Designing an antibody Fv against a Suttonella ornithocola membrane protein

The target is a predicted membrane protein from Suttonella ornithocola, possibly a single domain of it: MKKMIGFNIALFALGGCAMQHGGTASANQVSEWGLYTYGHEVRVFQPCGSETEWWAEADKEGVSEALEKASMAKAEQVGKPYQAVLAKIRHTLPEKATDGFAESYDAAVTITAVELIEPNGVCRES

The starting Fv, with VH and VL each numbered sequentially: VH: QVQLQESGAELVRPGASVKLSCKASGYTDKRDVFNWVKQRPGQGLEWIGNIFPARGKANYNQKFKDKATLTVDKSSNTAYIQLSSPTSEDSAVYYCTRISGFDEYWGQGTTLTVSA VL: DIQLTQSPALMSASPGEKVTMTCSASSSVSKMYWYQQKPRSSPKPWIYLASKLYSGVPARFSGSGSGTSYSLTISSMEAEDAATYYCQQSSSFPATFGGGTKLELK

A model of the two together, with the target as the first chain:
Amino acid sequence: MKKMIGFNIALFALGGCAMQHGGTASANQVSEWGLYTYGHEVRVFQPCGSETEWWAEADKEGVSEALEKASMAKAEQVGKPYQAVLAKIRHTLPEKATDGFAESYDAAVTITAVELIEPNGVCRES
Amino acid sequence: QVQLQESGAELVRPGASVKLSCKASGYTDKRDVFNWVKQRPGQGLEWIGNIFPARGKANYNQKFKDKATLTVDKSSNTAYIQLSSPTSEDSAVYYCTRISGFDEYWGQGTTLTVSA
Amino acid sequence: DIQLTQSPALMSASPGEKVTMTCSASSSVSKMYWYQQKPRSSPKPWIYLASKLYSGVPARFSGSGSGTSYSLTISSMEAEDAATYYCQQSSSFPATFGGGTKLELK
Repeated sequence: MKKMIGFNIALFALGGCAMQHGGTASANQVSEWGLYTYGHEVRVFQPCGSETEWWAEADKEGVSEALEKASMAKAEQVGKPYQAVLAKIRHTLPEKATDGFAESYDAAVTITAVELIEPNGVCRES
Repeated sequence: QVQLQESGAELVRPGASVKLSCKASGYTDKRDVFNWVKQRPGQGLEWIGNIFPARGKANYNQKFKDKATLTVDKSSNTAYIQLSSPTSEDSAVYYCTRISGFDEYWGQGTTLTVSA
Repeated sequence: DIQLTQSPALMSASPGEKVTMTCSASSSVSKMYWYQQKPRSSPKPWIYLASKLYSGVPARFSGSGSGTSYSLTISSMEAEDAATYYCQQSSSFPATFGGGTKLELK
């Protein structure tokens, strides 16, 4: 959540992973690992450890290009479409879509950054 | 390789609901998607909507939301489009497509004629 | 909805001529697709992701562009290239097609 620095905490610290919230009213962003799959009418991110599948698109040119290329390259190498690649992305909070391509999915997110791509990696769940 | 077989030409009277089919054979993947495309005589292409067989939910071009109903039978890998209350405006060739990744397959088209 | 405007709507070319047709989008799209359609036939996928040729498409075809401006070029017209060409986008919902460019052999 938020800019981590800049909590307005006078005399008390928040416990745990250091937080309070004082959050702002602006859109929040999350960075997390998940599996990304790209196709003509498919732009899907499945967070690690989740059964949900989100429609995931960048709203700025170039942001998802490496991610898209990684999925396509893996599909070419394997010889089957829709090969998921492991990636850490920054995205907006998931919201249920009421129209568009995303309506077929559990939610929609906007990709704001692609932090890491590990095409042959797996989600770690132990 | 995917092949699409669309149902045969239809001649219907105005108001008589009609359902067209598109059977896909060959390789399939859970993220494949069916699309339906309309082309009136001598005119361009209009995207009607799509349906993901694995998820079963259709997405519609708003222009067709009250006209078309898209369904799929996963066990037979067959997509359907049902057209409600047809008028002469609905007389067209209806194409089914199947997209697998970026590989795109088109059926032969089904001609629908709605009599005057 | 993103409108795709193809220009020209109709054009002719003699064998050997270079052919260029355009597809303009009403707002930016990230990927453009092209289809070839001959009379009494279904459209055939021709170019995907703006510039990649489908298998079986002759090397004289190329695609280029980004943002709101895309083009399809035939480096040297052949008789079999006479067809209607459609551009299509699915970057933004709903997917939309251009109105087509009909290319005739002169």

All structures and binding effects described here are computed predictions, not measurements.

Round 1 makes the edit VH G101->Q in CDR-H3, where the glycine backbone hydrogen-bonds to target Y82 and to the backbone of H40. Predicted binding is about the same, and the starting design remains the incumbent, the best design so far. Glutamine hydrogen-bonds to target S71 and the backbones of Y38 and Y82, and lies against M72 and P81. The H40 bond disappears, however, so gains and losses may cancel.

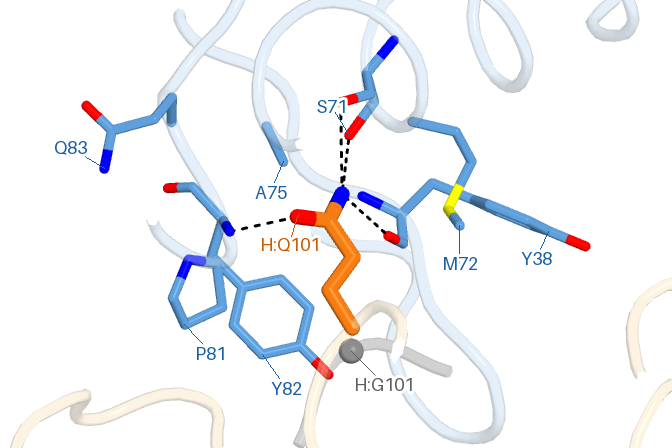
VH G101->Q near target Y38, S71, M72, P81 and Y82, with the old side chain gray, the new one orange and target residues blue. Throughout, dashed lines are the polar contacts of just the one model drawn; the text counts only contacts that most of the models share.

Round 2 tries VH R31->W in CDR-H1. The arginine rests against target T37, V42 and Y82 and forms a salt bridge with E53. Predicted binding is stronger, and this design becomes the incumbent. Tryptophan covers target V42, V44, E53, Y82 and Y105 while keeping the backbone hydrogen bond to Y82. Burying valines and tyrosines under a broad ring probably outweighs the lost salt bridge.

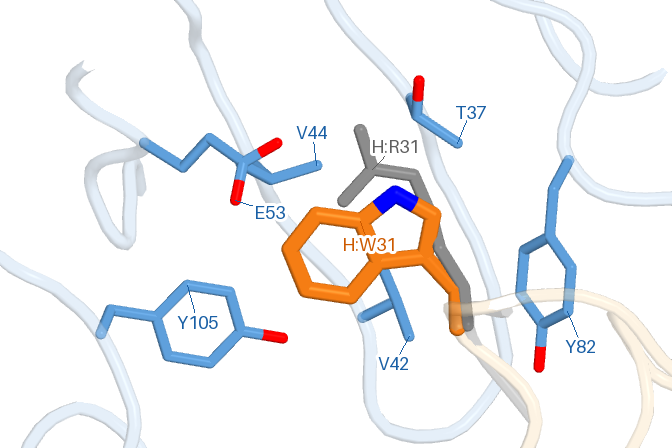
VH R31->W with target T37, V42, V44, E53, Y82 and Y105.

In round 3, VL F93->L changes a CDR-L3 residue that lies on target G100 and F101. The result is weaker predicted binding, so phenylalanine stays. Leucine reaches the same residues, but may fit them less well than a flat aromatic ring.

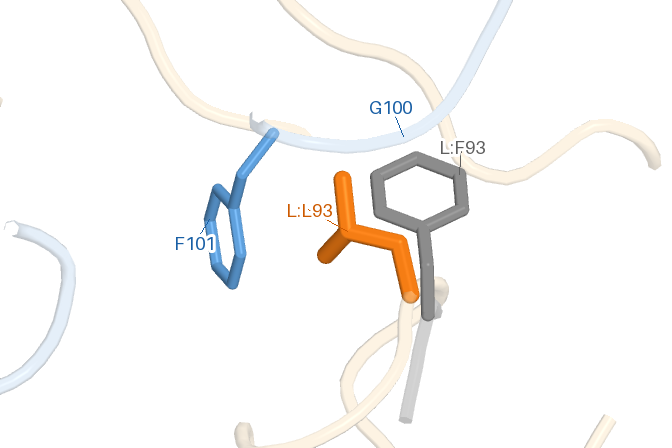
VL F93->L with target G100 and F101.

Round 4 makes VL A95->P in the same loop, where alanine only grazes target F101. Predicted binding strengthens, and the edit joins the incumbent. Proline now sits against target F101, as does VH N59. Its ring probably adds nonpolar contact and may also stiffen the loop.

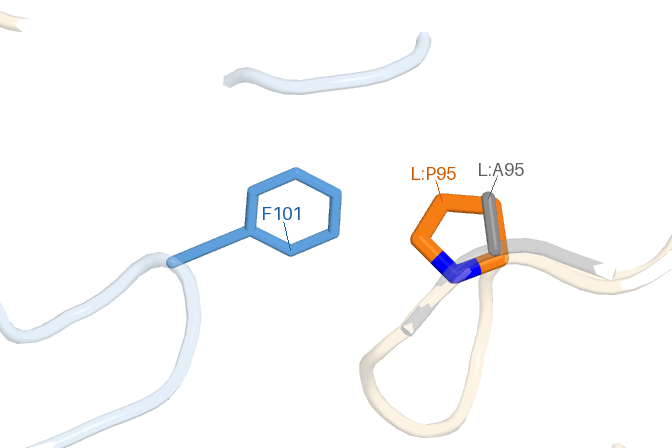
VL A95->P with target F101.

Round 5 tests VH E104->G, replacing a CDR-H3 glutamate that hydrogen-bonds to target H40 in some models. Predicted binding is weaker, and the edit is dropped. Glycine makes no lasting target contact, and VH D29 and W31 lose interactions with target Y82. The glutamate may help organize the loop around H40.

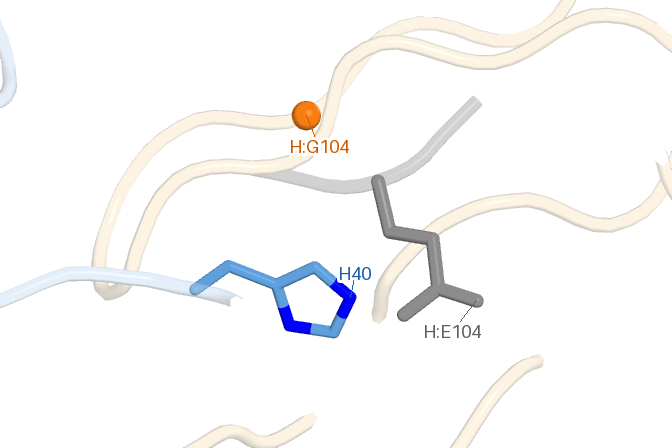
VH E104->G with target H40.

Round 6 makes VH G101->K, at the glycine whose backbone bonds to target H40 and Y82. Predicted binding is far weaker, and the incumbent stands. Lysine lies against target G79 and P81, and neither backbone bond survives. The long, charged side chain appears to shift the binder's pose.

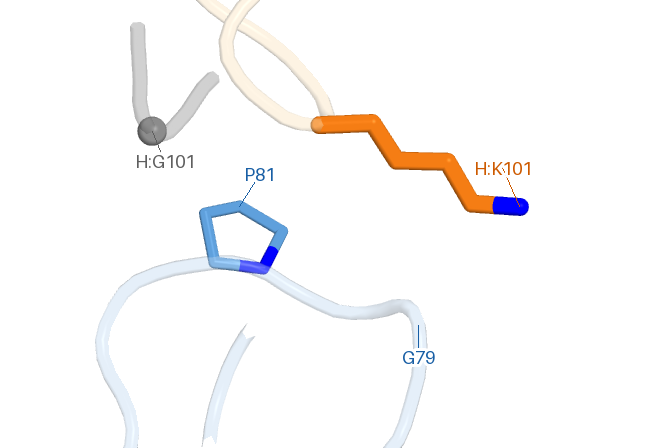
VH G101->K with target G79 and P81, the old binder laid onto the new pose.

In round 7, VH D32->Y replaces a CDR-H1 aspartate at the fringe of target Y82. With predicted binding weaker, the edit is discarded. Tyrosine gets no better purchase on Y82, and VH I99 loses contact with target E41. The cost may be indirect, through loop shape.

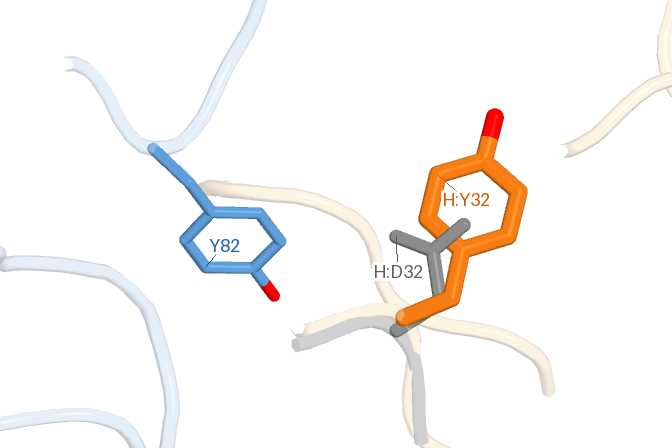
VH D32->Y with target Y82.

Round 8 repeats VH G101->Q, again replacing the glycine that bonds to target H40 and Y82, now alongside VH W31 and VL P95. This time predicted binding is far weaker, and glycine stays. Glutamine contacts target G39, P81 and Y82 and loses the H40 bond as before, but without the bonds to Y38 and S71 seen in round 1. VH W31 also loses its backbone bond to Y82. An edit's effect evidently depends on its background, though neither intervening edit can be singled out.

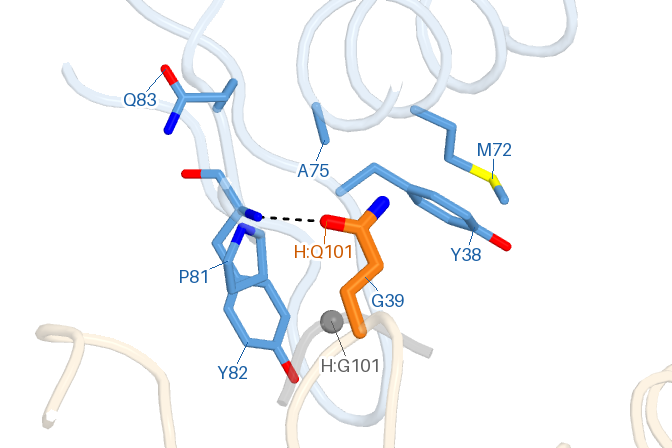
VH G101->Q with target Y38, G39, M72, P81 and Y82.

Round 9 tries VH R55->Y in CDR-H2. The arginine pairs with target E53, hydrogen-bonds to the S104 backbone and leans on Y105. Predicted binding weakens, so the incumbent is kept. Tyrosine merely brushes E53, and this acidic patch probably needs the arginine's charge and reach.

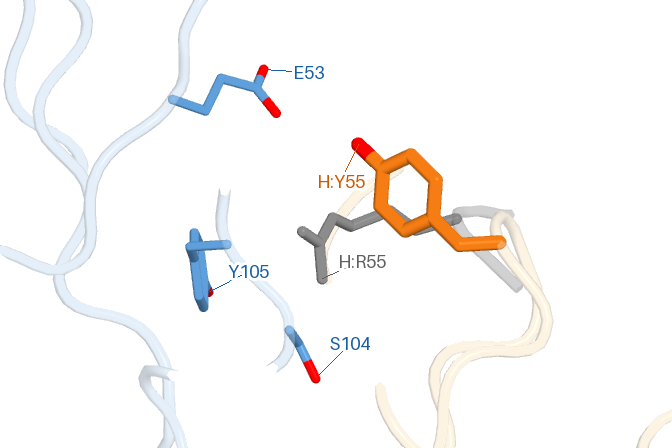
VH R55->Y with target E53, S104 and Y105.

Round 10 makes VH E104->R, reversing the charge of the occasional hydrogen-bond partner of target H40. Far weaker predicted binding rules the edit out. Arginine hardly reaches H40, while VH N35 loses its bond to target E41 and VH W47 leaves target F101. As with glycine, removing the glutamate seems to unsettle the interface, and added bulk and positive charge may compound the loss.

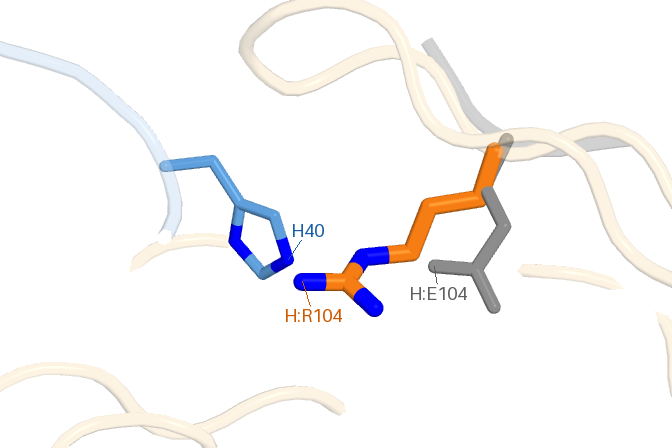
VH E104->R with target H40, the old binder laid onto the new pose.

In round 11, VH F102->V shrinks a CDR-H3 residue that spans target Y38, G39, H40 and M72. Predicted binding is essentially unchanged, and the incumbent keeps phenylalanine. Valine retains Y38 and M72, which suggests that nonpolar contact with them matters more than the full ring.

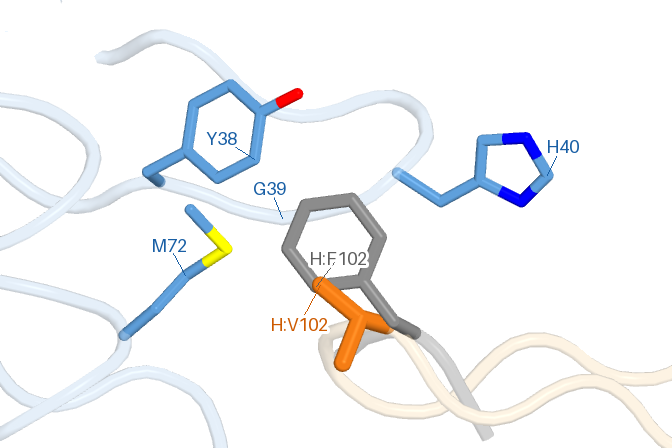
VH F102->V with target Y38, G39, H40 and M72.

Round 12 tests VH F102->E, at the same phenylalanine on target Y38, G39, H40 and M72. Predicted binding is weaker, and the edit is set aside. Glutamate keeps only M72. Since valine is tolerated, the likely problem is placing a charge against a largely nonpolar surface.

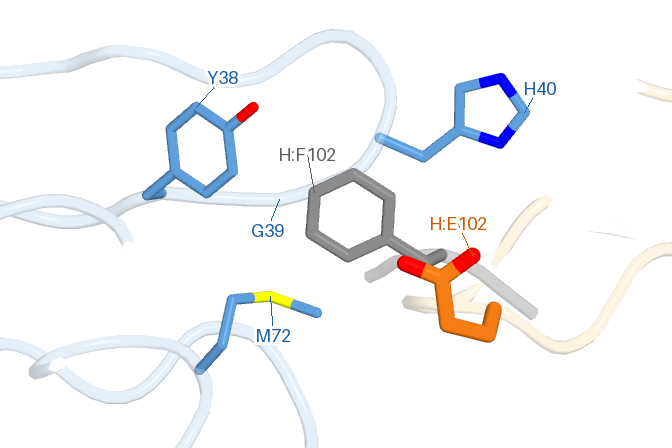
VH F102->E with target Y38, G39, H40 and M72.

Round 13 makes VH D32->T, at the aspartate that skims target Y82. Predicted binding comes out weaker, so aspartate remains. Threonine is just as peripheral, and VH I99 again loses target E41. Large and small replacements both cost something, hinting at a structural role that the aspartate's own contacts do not explain.

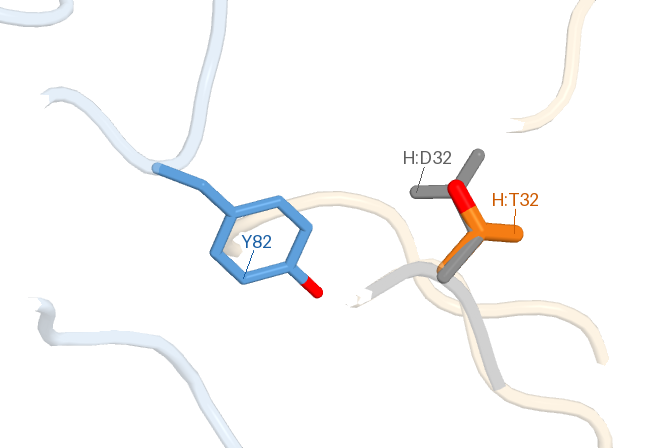
VH D32->T with target Y82.

Round 14 tries VH F52->R in CDR-H2, where phenylalanine rests on target V42. Predicted binding is stronger, giving a new incumbent. Arginine forms a salt bridge with target E53, while VH K30 gives up its own. VH R55 regains a salt bridge with target D106, and VH W31 leaves Y105 and reaches Q46. Better pairing with the target's acidic residues probably accounts for the gain.

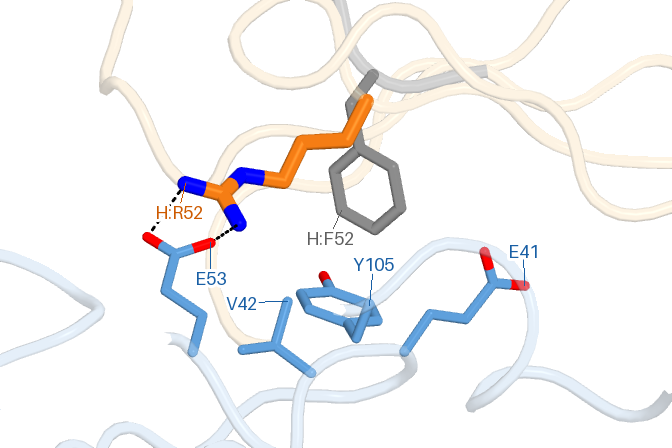
VH F52->R with target E41, V42, E53 and Y105.

In round 15, VH N59->Q lengthens a CDR-H2 residue that touches target F101 and hydrogen-bonds to both the side chain and backbone of S104. Predicted binding is far weaker, and the edit is not kept. Glutamine still touches both residues but bonds instead to the target G100 backbone, and VH W47 loses F101. One extra methylene apparently carries the amide past its position at S104.

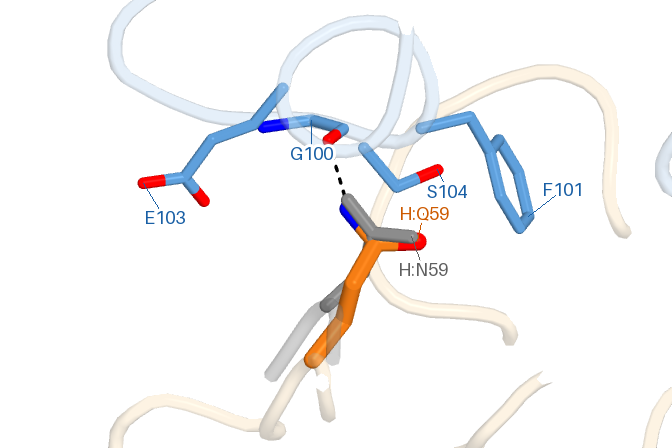
VH N59->Q with target G100, F101, E103 and S104.

Round 16 makes VL S90->Q in CDR-L3. The serine hydrogen-bonds to target H40 and, through its backbone, to R43. Predicted binding holds about level, leaving the incumbent in place. Glutamine preserves both bonds, adds one to target E41 and lies against H40 and E41. The contacts do not explain the lack of gain, though burying a polar group has a cost in lost hydration.

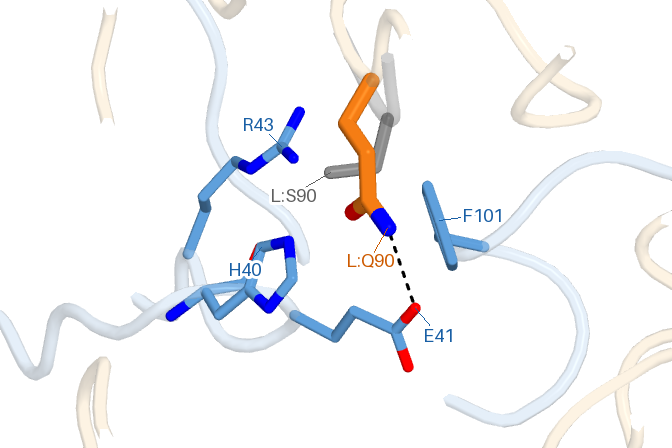
VL S90->Q with target H40, E41 and R43.

Round 17 tests VH V33->Y in CDR-H1, where valine makes only glancing contact with target E41 and V42. Predicted binding is far weaker, and valine stays. Tyrosine presses on both and hydrogen-bonds to target Y105, but VH R55 loses its hold on target S104 and Y105, and VH W31 loses Q46. The ring probably crowds out more valuable interactions.

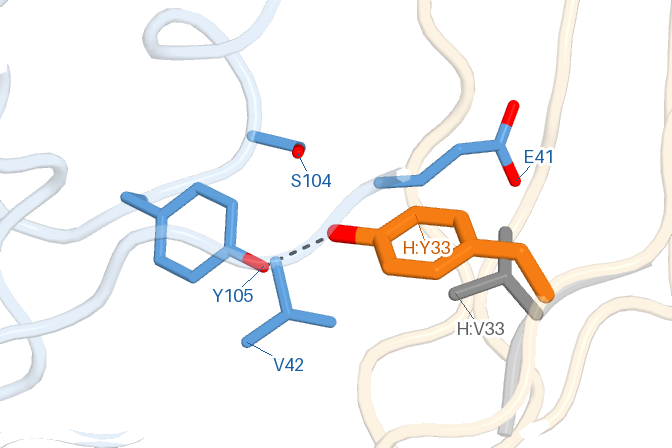
VH V33->Y with target E41, V42, S104 and Y105.

The best design overall is the incumbent from round 14, combining VH R31->W, VH F52->R and VL A95->P. Its modelled interface is confident, and its predicted binding is far stronger than that of the starting Fv.

Its sequence is: VH: QVQLQESGAELVRPGASVKLSCKASGYTDKWDVFNWVKQRPGQGLEWIGNIRPARGKANYNQKFKDKATLTVDKSSNTAYIQLSSPTSEDSAVYYCTRISGFDEYWGQGTTLTVSA VL: DIQLTQSPALMSASPGEKVTMTCSASSSVSKMYWYQQKPRSSPKPWIYLASKLYSGVPARFSGSGSGTSYSLTISSMEAEDAATYYCQQSSSFPPTFGGGTKLELK

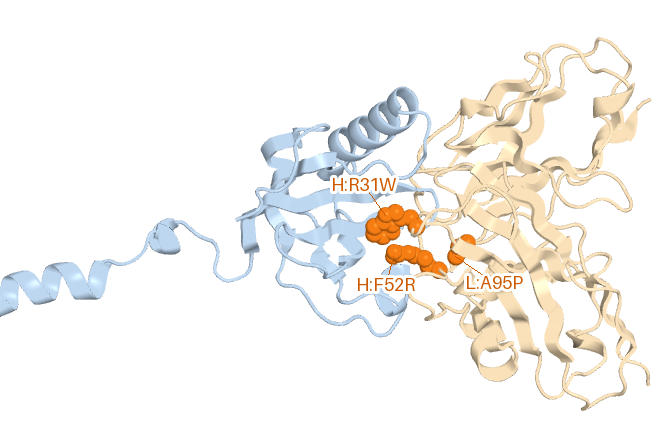
The final complex, with the target pale blue, the binder pale orange and the side chains that differ from the start as orange spheres.

Against this target, the predictions favor a large aromatic at VH 31, covering target V42, V44 and Y82, and arginines at VH 52 and 55, facing the acidic patch of target E53 and D106. Around target F101 they favor nonpolar rings, with phenylalanine at VL 93 and proline at VL 95 alongside VH W47. VH 102 suits a hydrophobic residue, either phenylalanine or valine, against target Y38 and M72.

The polar contacts appear to depend on fit. The models favor glycine at VH 101, whose backbone bonds to target H40 and Y82, and asparagine at VH 59 for target S104. VH N35 and N50 bond to target E41, though neither was varied, and VL 90 accepts serine or glutamine beside target H40. The acidic residues at VH 32 and 104 are best retained despite their sparse contacts. The predictions argue against a bulky ring at VH 33, long side chains at VH 101, a longer amide at VH 59, negative charge at VH 102 and positive charge at VH 104.